# Side-chain swaps in a minibinder against a Cro/C1-type protein

The target was a Cro/C1-type helix-turn-helix DNA-binding protein from Actinocrispum wychmicini.

Target sequence: MLLLCHAVRMEMRDLQARIAENIKVLLAITGIRTQAALARGLGWEAAKITRLLQGKQEWTLSDIVTVGEAFRLDDPFLLTRPVTEVVGAIAPVATVNRQVTEADTRQ

Starting minibinder sequence: SRAARRRMLQKNLRIARRVLARKEAGLPPAEEEEEGEEYEDDEERELVSILRRVFRQFSIPLLRRLRAFLEAQLAA

Predicted starting complex, target first:
Amino acid sequence: MLLLCHAVRMEMRDLQARIAENIKVLLAITGIRTQAALARGLGWEAAKITRLLQGKQEWTLSDIVTVGEAFRLDDPFLLTRPVTEVVGAIAPVATVNRQVTEADTRQ
Amino acid sequence: SRAARRRMLQKNLRIARRVLARKEAGLPPAEEEEEGEEYEDDEERELVSILRRVFRQFSIPLLRRLRAFLEAQLAA
């Protein structure tokens, strides 16, 4: 079963890249747009967000939870799943859609 | 800013509408960027590039939901 486990196992770099891509998609569809604006909303240094999104720093579980909560995901670990699941969680949830406005990006 | 947010959401909606219309018509995905498209910076260009690639992967029902979400955000 080693070959089967290897075949379905996602490398840590692939998982980290998926998280980064999902966050970039969320930045775009919510209109936050910039990594600096996200960092300010999280209380993080902008360099930290940049390193994480470039794959130069690994996402910790705490980081994933913090970002997921900022985007108001019911399950922050959706960020580790295919992008269709992440987008499906954001749209079209009418109440959440209105809450994803500038208030989420302004602290 | 509000203006920057609106510009990004407007770009998103344009992409979603074009991708959806092509899928509904049974046309192959378009690979080209829109002519004359201006970006505020490289970060915006990267996000738009990601969205063009990602939205082409979406089903028609998901694109319809996304379009509605974006329209609602812009109406507010």

Every structure and outcome described here was computed, and none was measured.

## Round 1: L47->P and Q73->E

The binder bearing L47->P and Q73->E was predicted to engage the target far less tightly than the template, the best design so far and the basis of each new variant. No reliable pose emerged. L47, in binder helix 2, had rested against target K24, A28 and R33, whereas Q73 only grazed target N97. Proline probably disrupted the helix at a central contact.

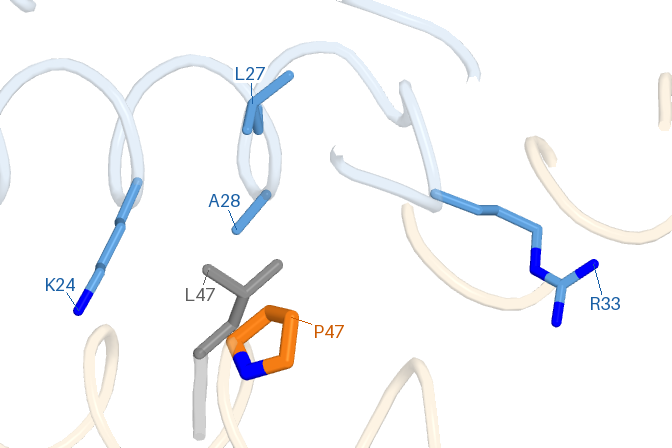
L47->P beside target K24, L27, A28 and R33, with the old side chain gray, the new one orange and target residues blue. These views use one predicted model apiece and draw its polar contacts as dashes; the text counts only contacts that most of the models share.

## Round 2: R2->K and L47->E

For the R2->K, L47->E variant, predicted affinity fell sharply, again without a credible pose. Binder R2 had made no steady contact, so suspicion fell on E47, which put a charge where leucine had covered a largely nonpolar patch.

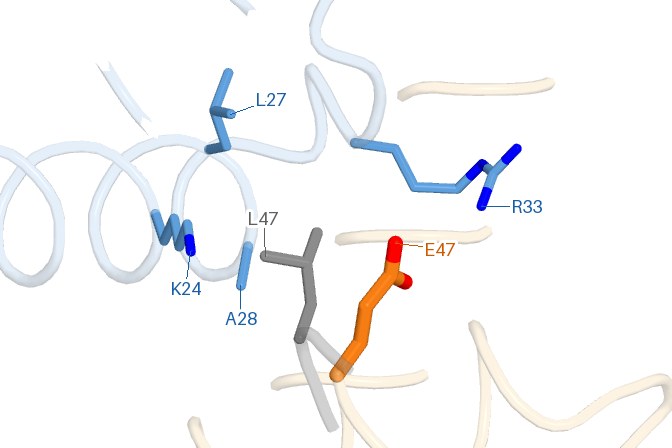
L47->E, overlaid on the earlier pose, with target K24, L27, A28 and R33.

## Round 3: D41->E and E46->W

With D41->E and E46->W, the computed binding outlook was strongly negative. Binder loop residue D41 had formed a salt bridge with target R33, and helix 2 residue E46 another with target K24. Tryptophan could not replace that charge pairing, a plausible reason why no dependable complex appeared.

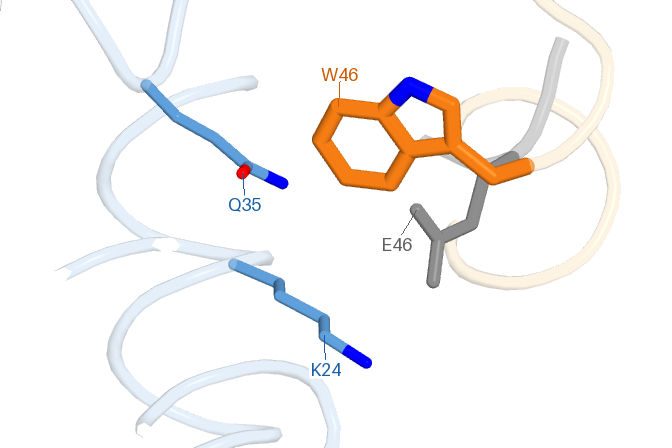
E46->W beside target K24 and Q35.

## Round 4: E46->Q and L51->Y

The binder bearing E46->Q and L51->Y was predicted to bind far less tightly and could not be placed reliably. Glutamine removed the charge facing target K24, while tyrosine added bulk where helix 2 met the small target A28. Either could have been responsible.

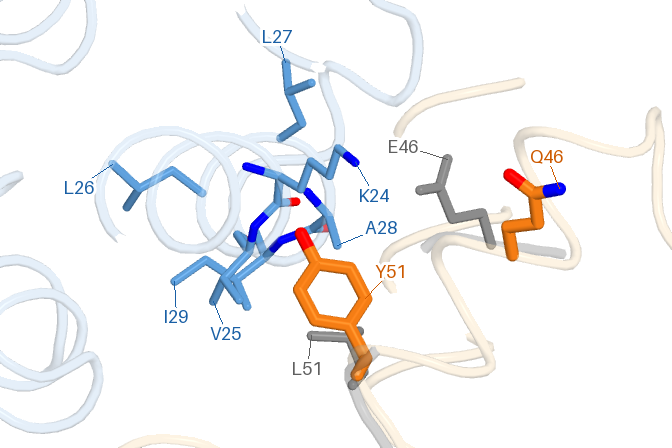
L51->Y and E46->Q, overlaid on the earlier pose, with target K24 through I29.

## Round 5: R2->N and E46->R

For the R2->N, E46->R variant, modelled affinity dropped steeply. Binder position 2 stayed clear of the target, but R46 lost the salt bridge to target K24 and probably repelled that lysine. Each replacement of E46 had now fared badly, although always alongside another swap.

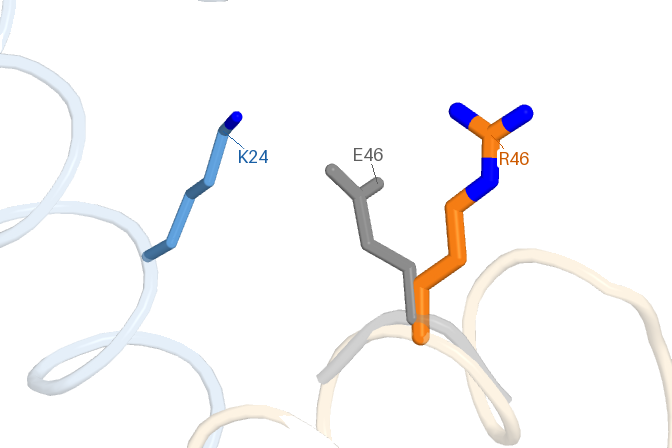
E46->R beside target K24.

## Round 6: R65->N and F69->Y

With R65->N and F69->Y, both in helix 3, the predicted binding outlook was positive, and this variant became the template. R65 had hydrogen-bonded to the backbone of target G88 and A91; N65 instead leaned on target P92. Y69 kept phenylalanine's contacts with target I90 and A91. Elsewhere, binder E44 reached target R33 and binder L62 reached target V87. Closer packing may have helped, but neither swap could be credited alone.

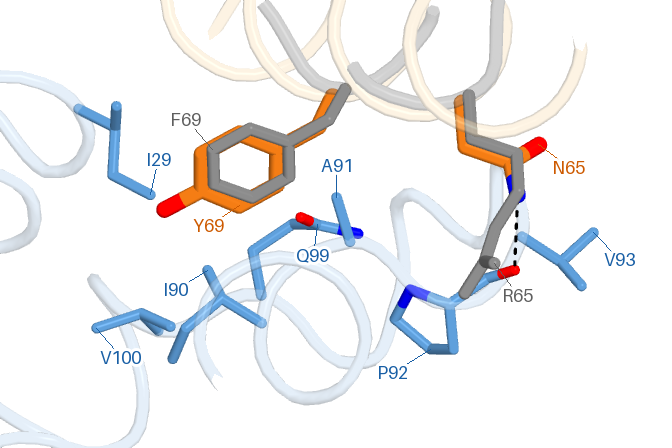
F69->Y and R65->N near target I90, A91, P92 and V93.

## Round 7: L9->P and L62->F

The binder bearing L9->P and L62->F was expected to hold the target far less tightly than the new template. In helix 3, F62 kept leucine's contacts with target T84 and V87 and added G88. In helix 1, however, both P9 and the nearby R5 lost hold of target G31, suggesting that proline had distorted the helix.

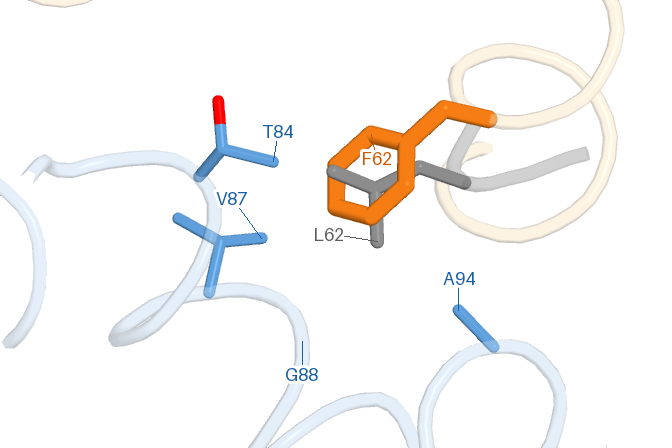
L62->F beside target T84, V87, G88 and A94.

## Round 8: L51->N and A72->K

For the L51->N, A72->K variant, predicted affinity stayed about level, and the template was retained. N51 still touched target V25 but no longer A28, while binder position 72 remained out of contact. Binder N12 lost its hydrogen bond to target A28, but binder L9 and L66 gained target I29, perhaps in compensation.

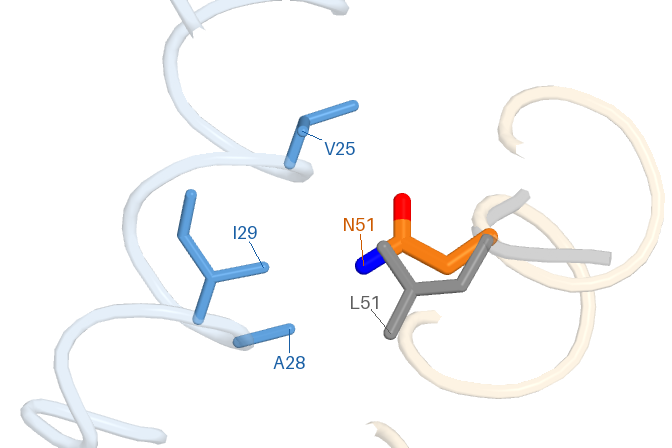
L51->N beside target V25, A28 and I29.

## Round 9: A4->G and N12->S

With A4->G and N12->S, both in helix 1, the computed binding outlook was favorable, and this variant became the template. Position 4 made no steady contact before or after. S12 preserved asparagine's hydrogen bond to the backbone of target A28, while binder L9 gained target I29 and T30, and binder V54 gained target V25. The shorter serine may have let the helix settle closer, though its effect was not isolated.

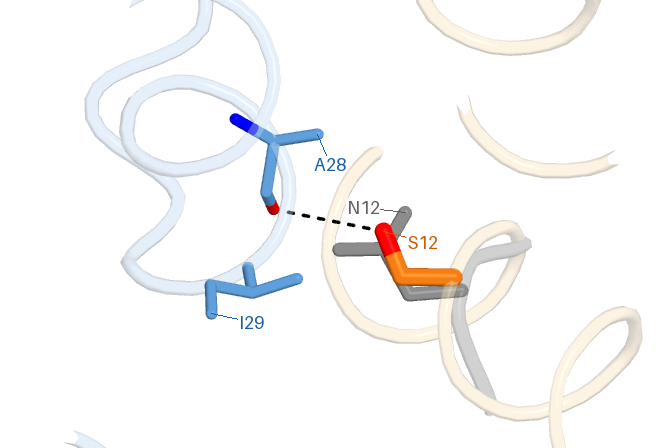
N12->S beside target A28 and I29.

## Round 10: E44->I and R53->Y

The binder bearing E44->I and R53->Y was predicted to engage far less tightly. These helix 2 swaps removed salt bridges to target R33 and E21, respectively, and neither new side chain found a partner. Binder E40 and D41 also let go of R33, suggesting that the acidic residues worked as a group.

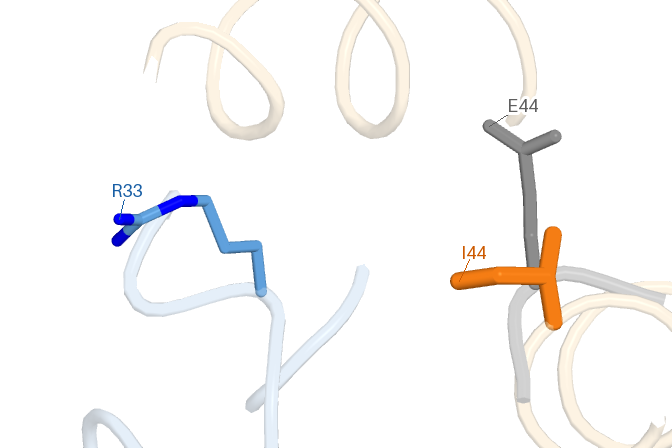
E44->I beside target R33.

## Round 11: L9->I and F58->K

For the L9->I, F58->K variant, computed affinity fell markedly. I9 kept target T30 and G31 but lost I29. In the binder loop after helix 2, F58 had covered target V83, T84 and V87, whereas K58 reached only V83. Lysine was probably a poor match for this mostly nonpolar surface.

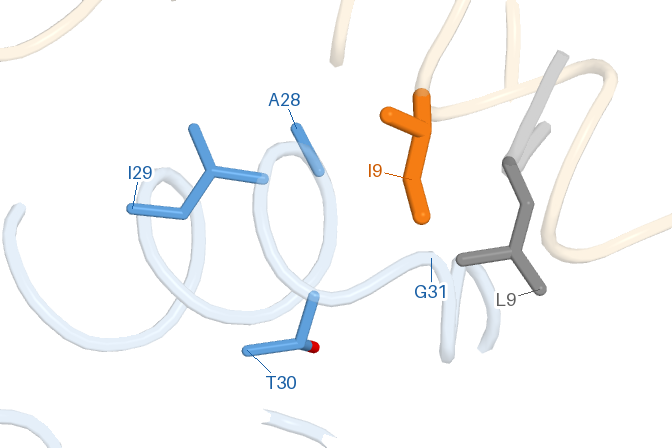
L9->I beside target A28, I29, T30 and G31.

## Round 12: M8->W and Y69->N

With M8->W and Y69->N, the predicted binding outlook was decidedly poor. In helix 1, W8 kept methionine's contacts with target A28 and R33 and added a hydrogen bond to the A28 backbone. N69, however, only brushed target I90 and A91, where the ring had rested. Losing that ring, or crowding by tryptophan, may have outweighed the new bond.

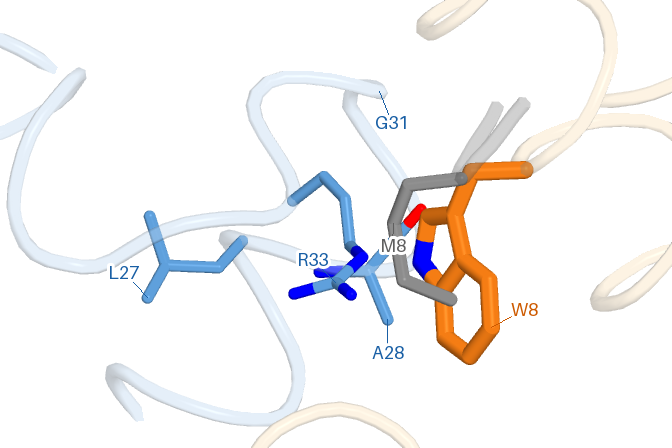
M8->W beside target L27, A28, G31 and R33.

## Round 13: M8->K and E40->M

The binder bearing M8->K and E40->M was predicted to bind much more weakly. K8 kept target A28 but lost R33, and M40 gave up the loop's salt bridge to that arginine. Binder D41 and E43 also lost their contacts. Adding positive charge and removing negative charge near R33 probably loosened the region.

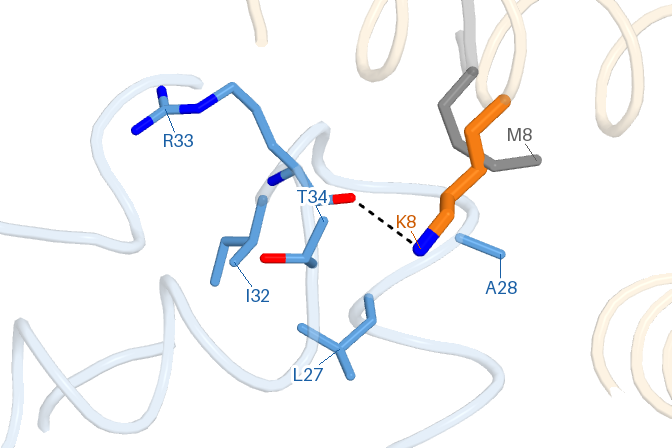
M8->K beside target L27, A28, R33 and T34.

## Round 14: N65->R and Y69->F

For the N65->R, Y69->F variant, predicted affinity was essentially unchanged, so the template stood. N65 had by now come to rest on target V93; R65 kept that contact and regained the backbone hydrogen bonds to target G88 and A91. F69 packed as tyrosine had. Since this reversed round 6 at no clear cost, the earlier gain may have depended on the surrounding sequence.

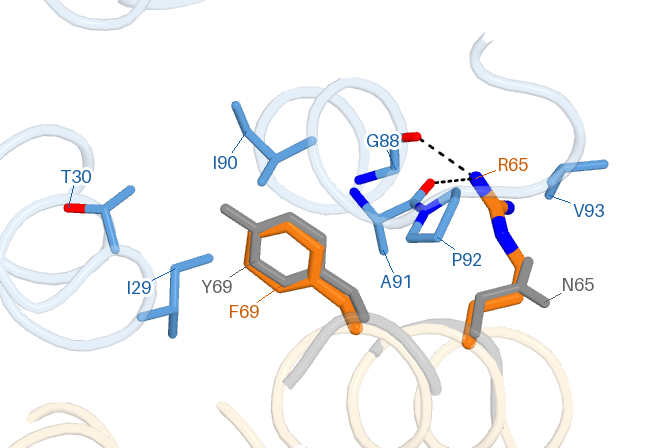
N65->R and Y69->F near target G88, I90, A91 and V93.

## Round 15: M8->Q and L70->Y

With M8->Q and L70->Y, the modelled binding outlook was strongly unfavorable. Q8 traded target A28 and R33 for G31, and binder L9 lost target I29 and T30. In helix 3, Y70 kept leucine's contact with target I29 and added a hydrogen bond to its backbone, which apparently could not offset the lost packing.

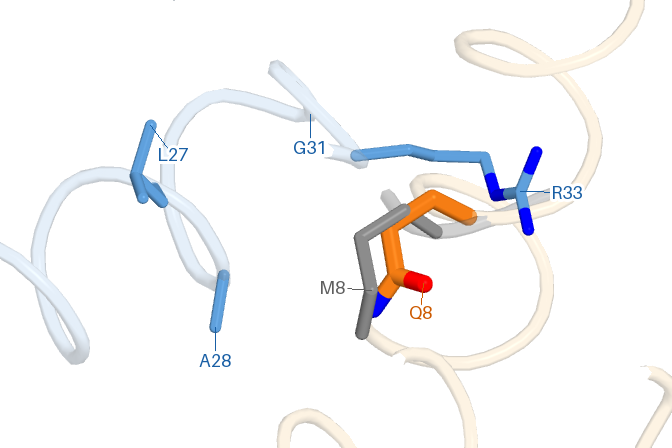
M8->Q beside target L27, A28, G31 and R33.

## Round 16: E43->D and L51->Y

The binder bearing E43->D and L51->Y was predicted to engage far less tightly and yielded no trustworthy pose. In helix 2, E43 had touched target T34 and hydrogen-bonded to the backbone of target Q35; aspartate may have been too short. Tyrosine may also have crowded target V25 and A28, where the smaller asparagine had been tolerated.

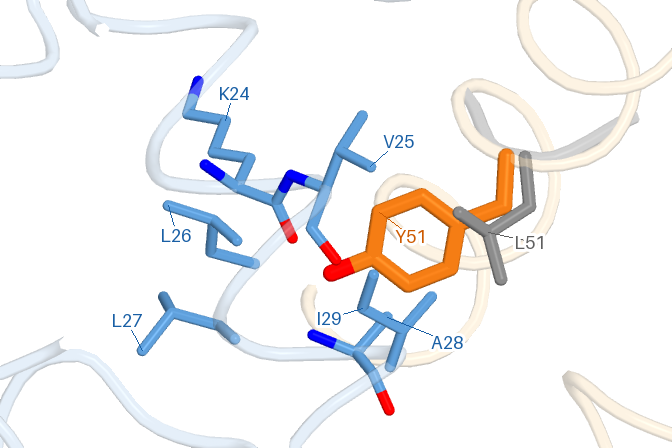
L51->Y, overlaid on the earlier pose, with target K24 through I29.

## Round 17: E43->D and F55->H

For the E43->D, F55->H variant, expected affinity fell steeply, and the pose was again unresolved. Histidine put a polar ring in helix 2 where F55 had met the hydrophobic target I29. The shortened acid, shared with the previous round, was an equally plausible cause.

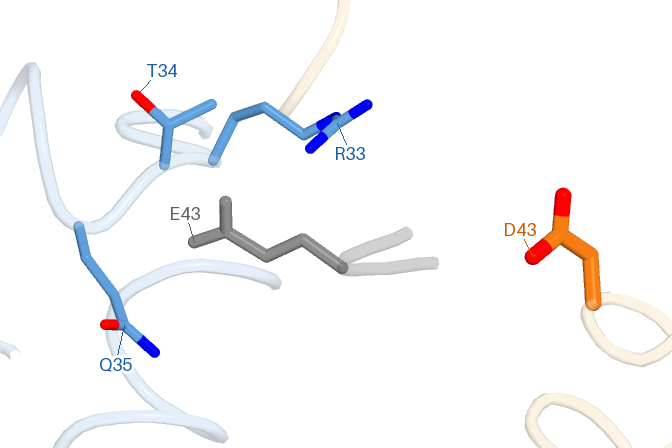
E43->D, overlaid on the earlier pose, with target R33, T34 and Q35.

## Round 18: L47->I and V54->S

With L47->I and V54->S, the predicted binding outlook was negative, though less severely. I47 only skimmed target K24, A28 and R33, and S54 largely surrendered valine's packing on target V25 and V83. Binder S12 also lost its hydrogen bond. Helix 2 apparently depended on side-chain shape as well as hydrophobicity.

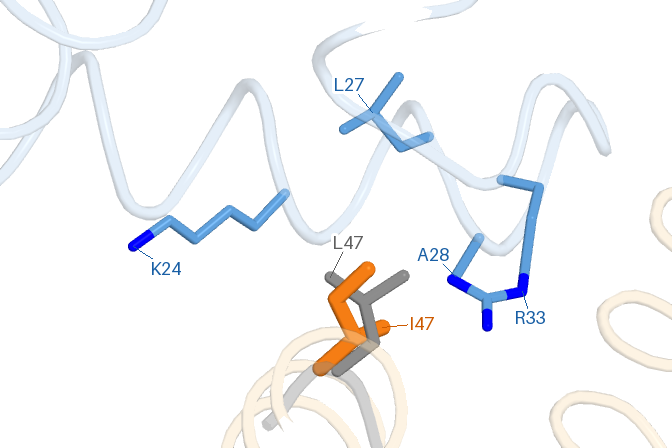
L47->I beside target K24, L27, A28 and R33.

## Round 19: M8->Y and D41->R

The binder bearing M8->Y and D41->R was predicted to hold the target far less tightly. Y8 kept target R33 but lost A28. R41 lost aspartate's salt bridge to R33, and binder E40 and E44 also lost contacts there, consistent with repulsion between the arginines.

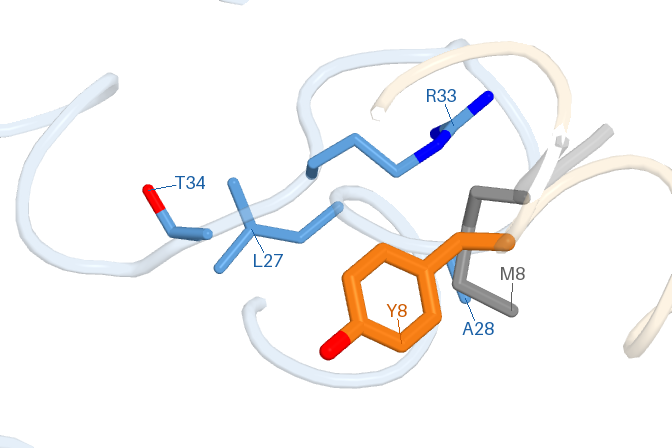
M8->Y beside target L27, A28, R33 and T34.

## The final design

The best design came from round 9. It carried A4->G, N12->S, R65->N and F69->Y, had a confidently modelled interface, and was predicted to bind far better than the starting binder.

Final sequence: SRAGRRRMLQKSLRIARRVLARKEAGLPPAEEEEEGEEYEDDEERELVSILRRVFRQFSIPLLRNLRAYLEAQLAA

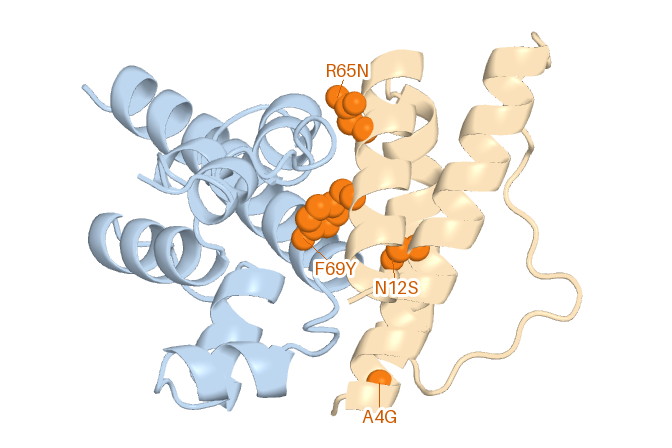
The final complex, with the target pale blue, the binder pale orange and side chains differing from the start as orange spheres.

## What this target wants from a binder

Because the swaps came in pairs, preferences at single positions remained inferences. The predictions favored a nonpolar core on the binder: M8 and L47 against target A28 and R33, L9 and F55 against target I29, V54 and F58 around target V83, and an aromatic ring at 69 against target I90 and A91. Around that core they favored complementary charges, with binder E40, D41 and E44 at target R33, E46 at target K24, and R53 at target E21. They also favored backbone hydrogen bonds from binder S12 to target A28 and from binder E43 to target Q35.

Binder position 65 accepted asparagine or arginine, and 51 accepted leucine or asparagine. The predictions disfavored variants with proline in a contacting helix, tyrosine at 51, aspartate at 43, a replacement for M8, polar residues at 54, 55 or 58, or lost or reversed charges opposite target K24 and R33.